Client: The target is the ester cyclase from Rosenbergiella australiborealis, and the binder is a nanobody.
Target sequence: MSYYDASVGKPVVGKQQATHDVVKTFVDAVPDLRWEMTSKPVYNGDTIAFQWRFTGINDGAWAGTPATHKKISFDGVSFIRVAQGKIIYQGDYYDSKKLTDELK
Starting nanobody: QVQLQESGGGLVQAGGSLRLSCAASGTISVFNTMGWYRQAPGKERELVAGILVPGLTVYADSVKGRFTISRDNAKNTVYLQMNSLKPEDTAVYYCAVSDLFFSLDPDDYDYWGQGTQVTVSS

This is the structural model for those sequences.
Amino acid sequence: MSYYDASVGKPVVGKQQATHDVVKTFVDAVPDLRWEMTSKPVYNGDTIAFQWRFTGINDGAWAGTPATHKKISFDGVSFIRVAQGKIIYQGDYYDSKKLTDELK
Amino acid sequence: QVQLQESGGGLVQAGGSLRLSCAASGTISVFNTMGWYRQAPGKERELVAGILVPGLTVYADSVKGRFTISRDNAKNTVYLQMNSLKPEDTAVYYCAVSDLFFSLDPDDYDYWGQGTQVTVSS
Repeated sequence: MSYYDASVGKPVVGKQQATHDVVKTFVDAVPDLRWEMTSKPVYNGDTIAFQWRFTGINDGAWAGTPATHKKISFDGVSFIRVAQGKIIYQGDYYDSKKLTDELK
Repeated sequence: QVQLQESGGGLVQAGGSLRLSCAASGTISVFNTMGWYRQAPGKERELVAGILVPGLTVYADSVKGRFTISRDNAKNTVYLQMNSLKPEDTAVYYCAVSDLFFSLDPDDYDYWGQGTQVTVSS
């Protein structure tokens, strides 16, 4: 499985390492986070794509950067490929500069 | 640490309905994958339904159109509504939660309930 998140900017291989490191960063920084689909999924063969919105308050440290206590909100797209009933790729794409600016 | 408790199983006649519930204790985020698996005697555990992300649900082909998975994040509970039950649906049903939000592989699930028996008679 390969995982891409815009905050990292390159694919990471190894499901446990990529998922835990990325997921933990968001969960620690935004304890009240909400992640909501804003479009119906689009399917094409083994490919799934959908739009989403991430929201919450930065009440925790973000990878060592102190909490700002500011609201964050940004939109993105997930692109998922499935093979043999397993997810082999997921990319989460969003404007990482918007996120960085909201954490200032 | 997450503990899972299934409920709602039982005996039902073919064509009937059951609703399974899985209550989670401990911390579960919207990023956790939650799913229902089942295992009939002498068979391997198989995926029934999963919630991969908020709003993205997946189903085994054998249950599409009959079963619906849903999640109540405020109650830390996942549900499986089972309609038009068939004898082939007879199995122990397990709730599972993964710390990894991108998996349908049962080997990637970190927490499992003890199971609830569903028996569908002719």
All structures and outcomes here are computed, not measured: a structure prediction model's rating of the interface stands in for the effect of each replacement.

Client: Take Ser103Arg first, in CDR3 of the nanobody, counting residues straight along the chain. How does it compare with the starting design?

Consultant: Computed binding goes down, so the starting design remains the running best. Ser103 only grazes the target's Ile87, and the model can't place Arg103 reliably. A likely reason is that a long, charged side chain sits poorly beside a hydrophobic isoleucine.

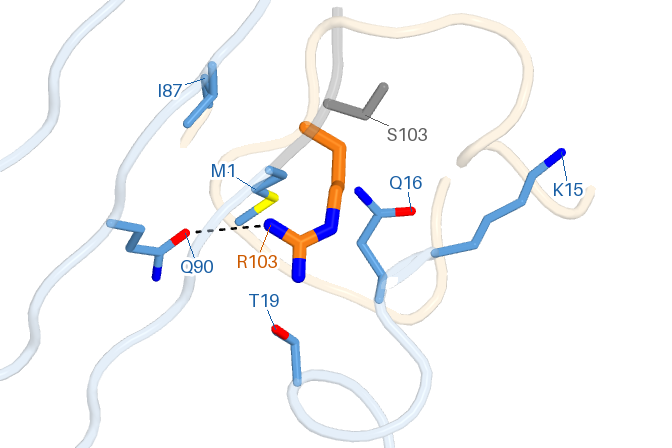
Close-up of Ser103Arg, old side chain gray and new one orange, with target residues in blue, including Lys15, Ile87 and Gln90. Dashes in these pictures mark polar contacts in a single prediction; a bond that most other predictions lack is treated as absent in the text.

Client: What about Leu56Met in CDR2?

Consultant: This replacement is predicted to weaken binding, and the running best is unchanged. Leu56 rests against the target's Pro41, while Met56 has no dependable modelled position. Both side chains are hydrophobic, so polarity isn't the issue; methionine's greater flexibility may be.

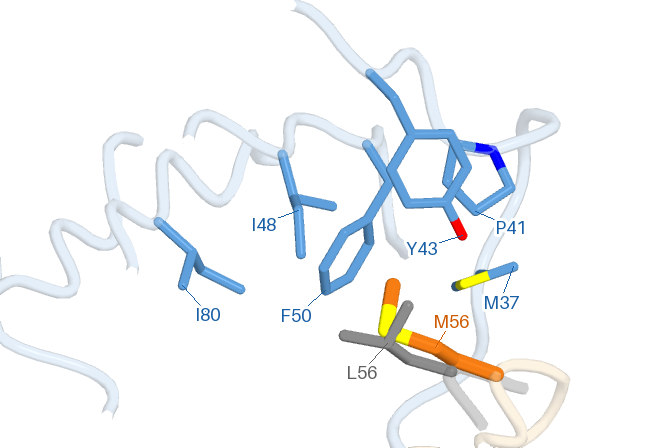
Close-up of Leu56Met, with target residues including Met37, Pro41 and Phe50.

Client: The next design combines Phe31Asn/Leu56Gly/Phe101Leu, one replacement in each CDR. Does it do better than the running best?

Consultant: It is expected to hurt binding, and it isn't carried forward. Phe31 sits among the target's Val23, Phe26, Val27, Leu33, Trp35 and Phe54; Leu56 touches Pro41; Phe101 meets Tyr3, Thr19 and Val23. None of the three new residues is placed with confidence. Polar asparagine in so hydrophobic a pocket is a plausible problem, but the three changes can't be separated.

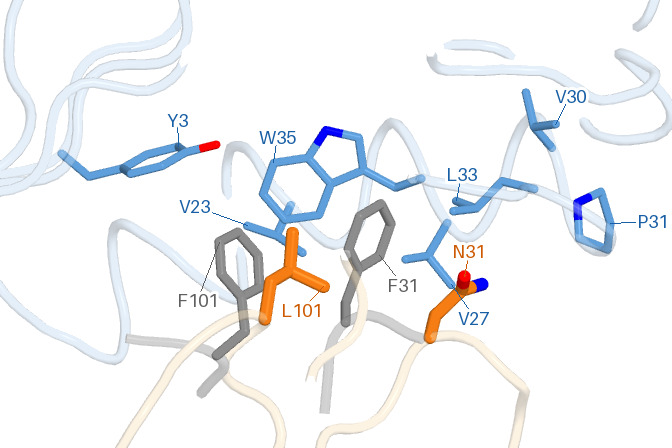
Close-up of Phe31Asn and Phe101Leu, with target residues including Tyr3, Val23, Leu33 and Trp35.

Client: And Gly55Asn/Phe101Leu/Leu104Ile, the first in CDR2 and the others in CDR3?

Consultant: Computed binding goes down again, leaving the running best in place. Phe101 has the main contacts here, with the target's Tyr3, Thr19 and Val23. Gly55 and Leu104 make only marginal contact, with Met37 and Gly85 respectively. The model is unsure where all three new side chains go, so the contacts don't show which replacement does the damage.

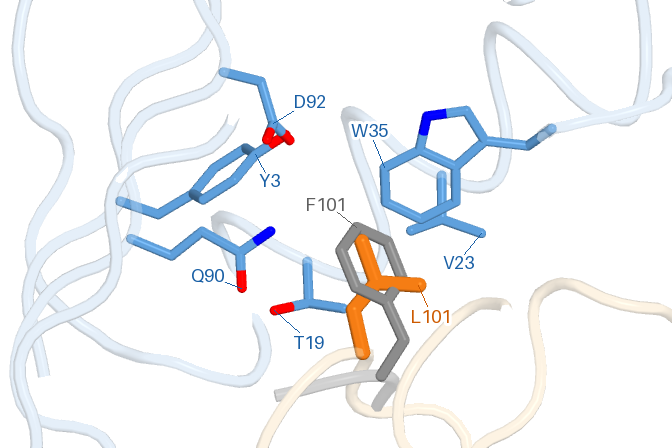
Close-up of Phe101Leu laid onto the earlier design's pose, with target residues including Tyr3, Thr19, Val23 and Trp35.

Client: Consider Leu52Thr/Phe102Arg/Ser103Ala, one change in CDR2 and two in CDR3. Where does that land?

Consultant: Below the running best, which stands: the combination is predicted to weaken binding. Phe102 lies against the target's Ile87 and Gln90, Ser103 lightly touches Ile87, and Leu52 has no lasting contact. The new residues have no reliable placement. Swapping an aromatic ring for a charged arginine next to Ile87 may be costly, though the blame can't be assigned to one change.

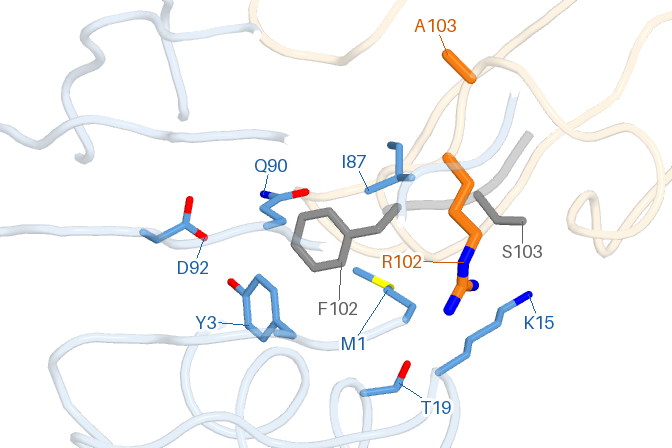
Close-up of Phe102Arg and Ser103Ala, with target residues including Lys15, Thr19, Ile87 and Gln90.

Client: Now Phe31Leu on its own, in CDR1?

Consultant: Computed binding is essentially unchanged, so the replacement isn't adopted. Phe31 fills a pocket formed by the target's Val23, Phe26, Val27, Leu33, Trp35 and Phe54. Leu31 is not confidently positioned, but it is still hydrophobic, which may be why little is lost.

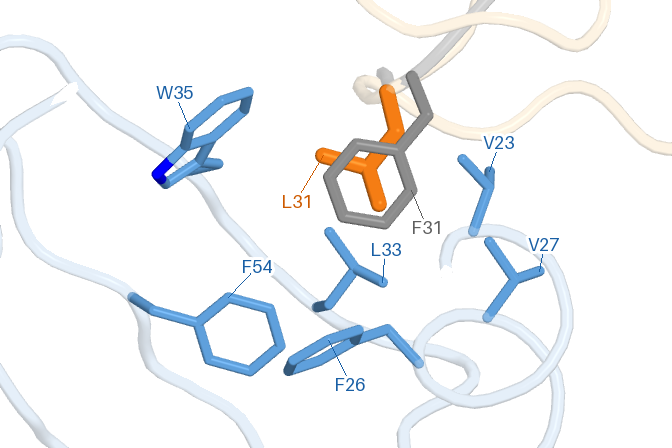
Close-up of Phe31Leu, with target residues including Val23, Phe26, Leu33, Trp35 and Phe54.

Client: Back to CDR2, with Leu56Ile. What happens?

Consultant: This one is predicted to strengthen binding and becomes the running best. Leu56 touches only the target's Pro41, whereas Ile56 reaches Met37, Pro41, Ile48 and Phe50. The two side chains are equal in size, so the branched, stiffer shape of isoleucine may suit this patch better. Nearby, Leu52 gains Ile87, Val58 gains Val82, and the backbone of Thr57 hydrogen-bonds to Tyr43. Some contacts made by Phe31, Leu100 and Phe102 disappear.

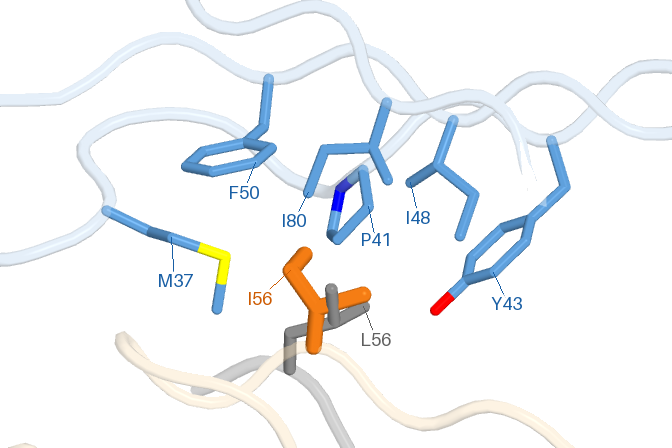
Close-up of Leu56Ile, with target residues including Met37, Pro41, Ile48 and Phe50.

Client: On top of Ile56, what does Ser29Phe in CDR1 do?

Consultant: It is expected to hurt binding badly, so Ser29 stays in the running best. Ser29 has no steady contact with the target, and Phe29 has no trustworthy pose. The contacts therefore don't explain so large a drop.

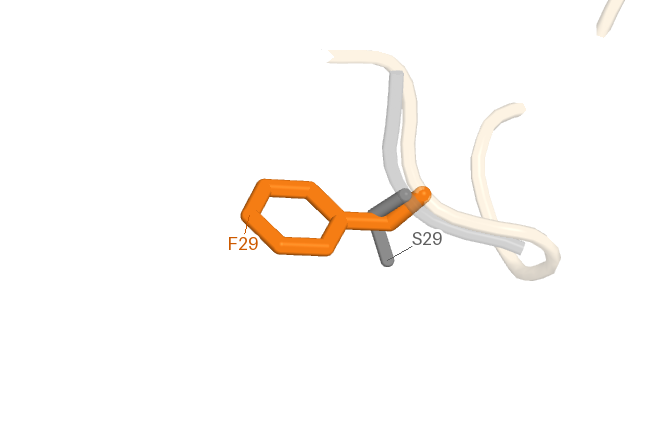
Close-up of Ser29Phe laid onto the earlier design's pose, with no target residue close enough to be drawn.

Client: And Phe31Trp alone, also in CDR1?

Consultant: Computed binding goes down, and Phe31 is retained. In the running best it contacts the target's Val27 and Leu33. The model doesn't settle on a position for Trp31. Tryptophan is also aromatic, so its extra bulk may be what this version of the loop accommodates poorly.

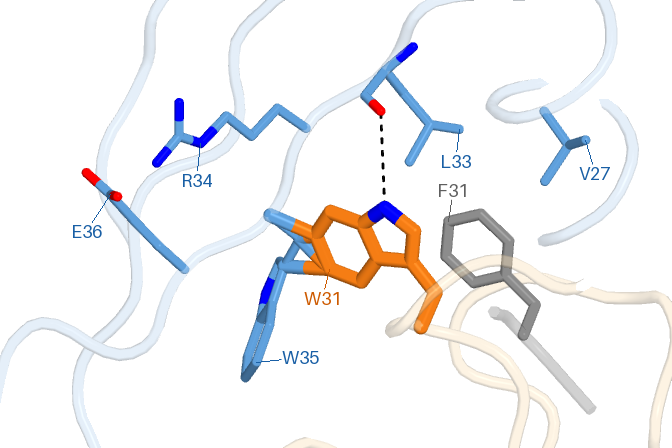
Close-up of Phe31Trp, with target residues including Val27, Leu33 and Trp35.

Client: Asp105Leu, in CDR3, removes a charge. With what effect?

Consultant: A large loss: the design is predicted to bind far more weakly, and the running best keeps Asp105. That aspartate forms a salt bridge with the target's Lys86. Leucine has no charge to offer the lysine, which probably accounts for much of the drop, and its own placement is uncertain.

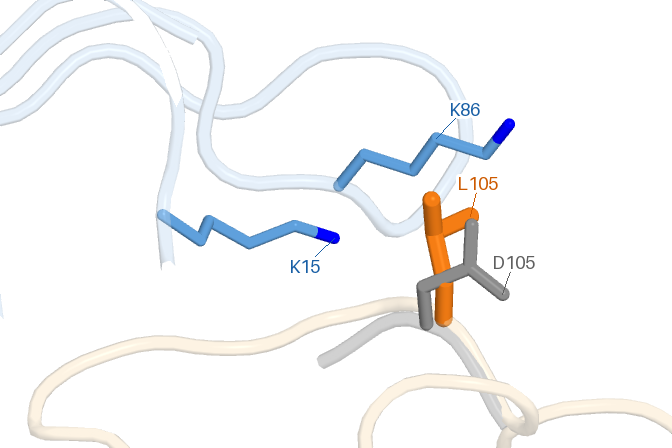
Close-up of Asp105Leu laid onto the earlier design's pose, with the target's Lys15 and Lys86.

Client: Does Phe102Leu, in the same loop, fare any differently?

Consultant: It too is predicted to weaken binding, though less severely, and it is left out. Phe102 spans the target's Met1, Tyr3, Lys15, Ala18, Val23 and Gln90. Leu102 is well placed but shifts to Ile80, Ile87 and Gln90. Being smaller and not aromatic, leucine perhaps can't cover the same surface. Contacts from Thr57 to Tyr43 and from Val58 to Val82 are lost as well.

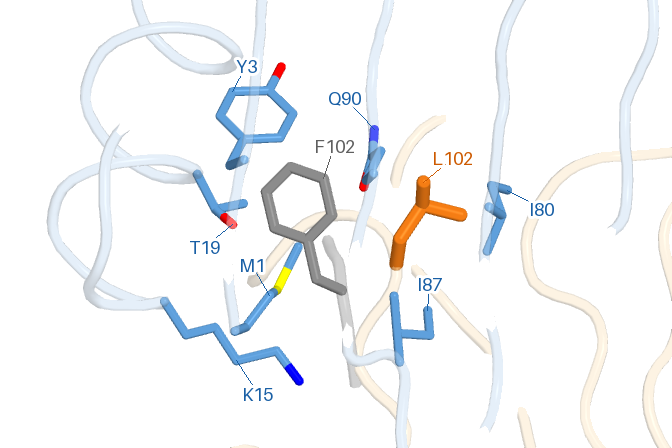
Close-up of Phe102Leu, with target residues including Met1, Lys15, Ile80, Ile87 and Gln90.

Client: Next is a triple design, Ser29Phe/Phe31Trp/Phe101Ile, spanning CDR1 and CDR3. How does it compare?

Consultant: Computed binding goes up, and all three replacements enter the running best. Phe29 now lies against the target's Thr19, Val23, Lys24 and Val27, where Ser29 had no steady contact. Trp31 touches Val23, Val27, Leu33, Trp35 and Phe54, against only Val27 and Leu33 for Phe31. Ile101 keeps Val23 but gives up Trp35 and a backbone hydrogen bond to Thr19. The smaller isoleucine may leave room for the two larger aromatics. Since Ser29Phe and Phe31Trp each do worse alone, the gain belongs to the combination.

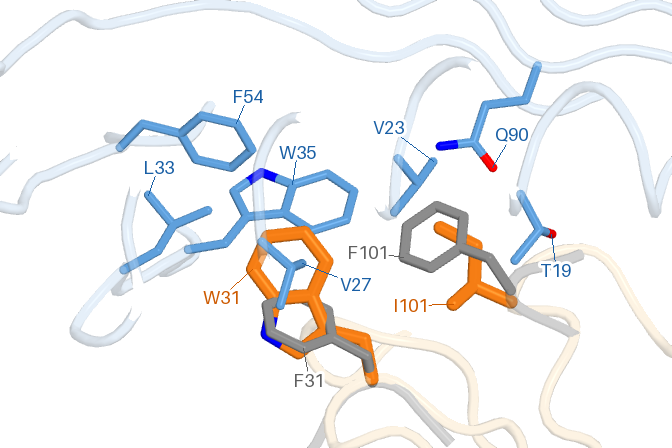
Close-up of Phe31Trp and Phe101Ile, with target residues including Val23, Val27, Leu33, Trp35 and Phe54.

Client: What does Leu52Gln in CDR2 do to that design?

Consultant: It is expected to hurt binding severely, and Leu52 remains. Leu52 contacts the target's Ile87, while Gln52 can't be placed with confidence. A polar amide is probably a poor partner for that isoleucine.

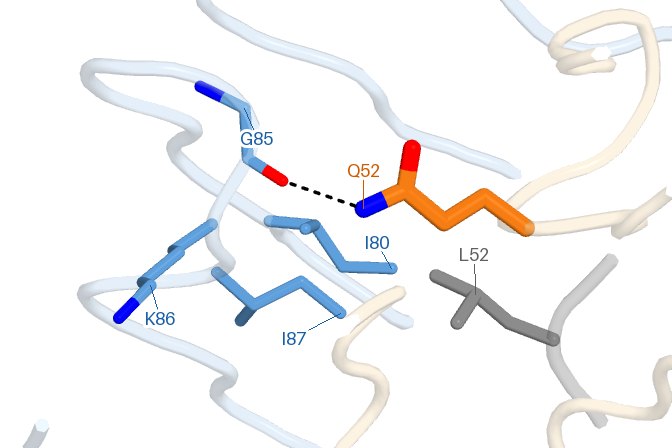
Close-up of Leu52Gln, with target residues including Ile80, Lys86 and Ile87.

Client: Suppose position 101 becomes aromatic again, with Ile101Trp?

Consultant: Computed binding goes down, so Ile101 stays, even though Trp101 makes more contacts of its own. Ile101 meets only the target's Val23; Trp101 touches Tyr3, Val23, Phe26 and Trp35, and hydrogen-bonds to Tyr3. Meanwhile Phe29 loses Val27, Trp31 loses Trp35 and Leu100 loses Gln16. The bulky newcomer may be crowding its neighbours.

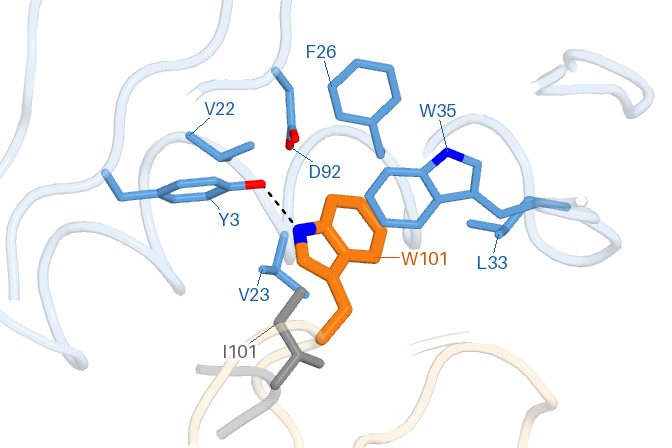
Close-up of Ile101Trp, with target residues including Tyr3, Val23, Phe26 and Trp35.

Client: Ser103Ala appeared earlier in a combination. What does it do alone?

Consultant: Alone, it is predicted to strengthen binding, and it joins the running best. Its direct contact hardly changes: Ala103, like Ser103, just grazes the target's Ile87. Around it, Phe102 gains Lys15 and Leu104 gains Gly85. Losing a polar hydroxyl near a hydrophobic residue may help a little, but the contacts explain the gain only in part.

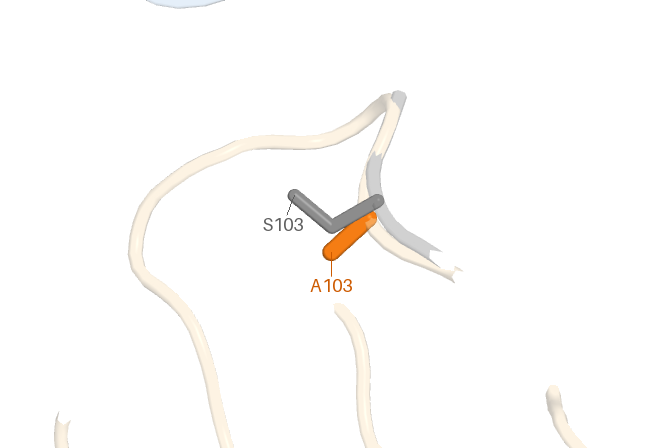
Close-up of Ser103Ala, with no target residue close enough to be drawn.

Client: And Phe29Leu/Phe102Leu/Asp108Tyr, one change in CDR1 and two in CDR3?

Consultant: The combination is expected to hurt binding severely and is dropped. Phe29 contacts the target's Val23 and Val27, Phe102 covers a patch from Met1 to Gln90, and Asp108 forms a salt bridge with Lys15. None of the replacements has a confident position. Tyrosine can't supply the negative charge that pairs with Lys15, a probable part of the loss, but the design doesn't separate the three effects.

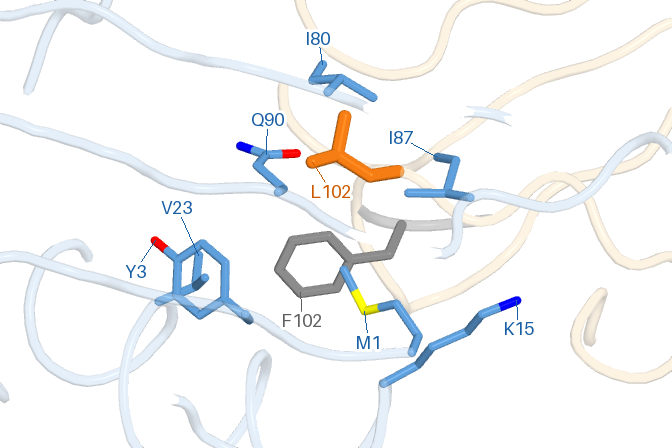
Close-up of Phe102Leu laid onto the earlier design's pose, with target residues including Met1, Lys15, Val23 and Gln90.

Client: How about Val53Ser/Val58Tyr/Tyr109Leu, two changes in CDR2 and one in CDR3?

Consultant: Computed binding goes up, and the trio is carried forward. Ser53 gives up Val53's contact with the target's Trp35. Val58 barely reaches Ile48, but Tyr58 settles against Val82, perhaps because its larger ring extends further. Position 109 has no steady contact before or after. Elsewhere, Phe29 gains Leu33, Leu47 gains Gly85, and Pro54 trades Phe50 for Met37, while Trp31 loses Val27 and Leu52 loses Ile87. Tyr58 is the clearest direct gain, but no single replacement can be credited.

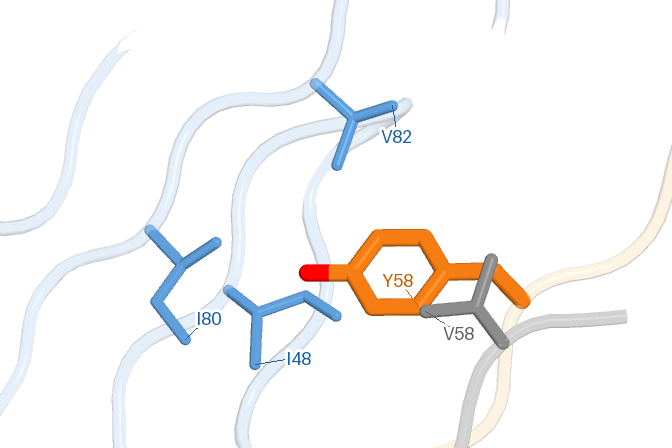
Close-up of Val58Tyr, with the target's Ile48, Ile80 and Val82.

Client: Asp105Glu keeps the charge in CDR3. Is that enough?

Consultant: Not according to the model: computed binding goes down, and Asp105 stays. Asp105 pairs with the target's Lys86. Glu105 still touches Lys86 but forms its salt bridge with Lys15 instead. Glutamate's extra length may be what shifts the pairing. Phe29, Leu47 and Pro54 also lose contacts, although Val30 and Trp31 each gain Val27.

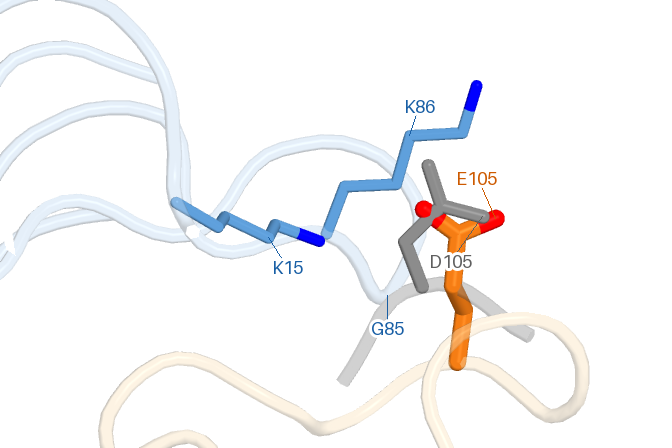
Close-up of Asp105Glu, with the target's Lys15, Gly85 and Lys86.

Client: Which design ends up best overall?

Consultant: The one completed by Val53Ser/Val58Tyr/Tyr109Leu. It also carries Ser29Phe, Phe31Trp, Leu56Ile, Phe101Ile and Ser103Ala. Its interface is confidently modelled, and its predicted binding is far stronger than the starting design's.
Best design: QVQLQESGGGLVQAGGSLRLSCAASGTIFVWNTMGWYRQAPGKERELVAGILSPGITYYADSVKGRFTISRDNAKNTVYLQMNSLKPEDTAVYYCAVSDLIFALDPDDLDYWGQGTQVTVSS

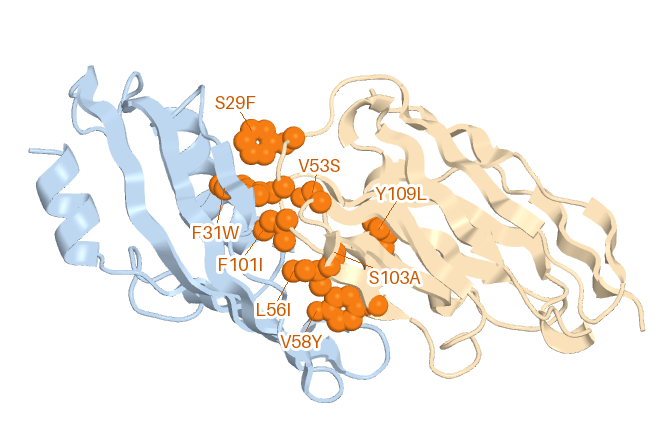
The whole final complex, target pale blue and nanobody pale orange, with the side chains that differ from the start as orange spheres.

Client: What, then, does this target want from a binder?

Consultant: The predictions favor hydrophobic surfaces flanked by well-placed negative charge. In CDR3, Asp105 faces the target's Lys86, and neither leucine nor the longer glutamate replaces it well. Asp108 and Asp110 both pair with Lys15; Asp108 is worth keeping, though its only replacement came alongside others, and Asp110 is untested.

In CDR1, aromatic residues at 29 and 31 suit the hydrophobic surface around Val23, Leu33 and Trp35, but only the combination with Ile101 is favored. Phe29 or Trp31 added singly to the earlier design scores worse, and tryptophan at 101 undoes some of the benefit.

In CDR2, position 56 favors isoleucine over leucine or methionine, against Met37, Pro41, Ile48 and Phe50. Leu52 should stay hydrophobic. Tyr58 looks useful against Val82, with the doubt that it arrived with two other changes.

Phe102 should stay aromatic, since leucine covers the surface less well. Next to it, position 103 favors small alanine over serine, and arginine is best avoided. More broadly, the predictions warn against putting polar groups into the hydrophobic patches, removing the acids that face the lysines, and judging a bulky side chain by its own contacts alone. Whether the final design really binds remains unknown until it is tested.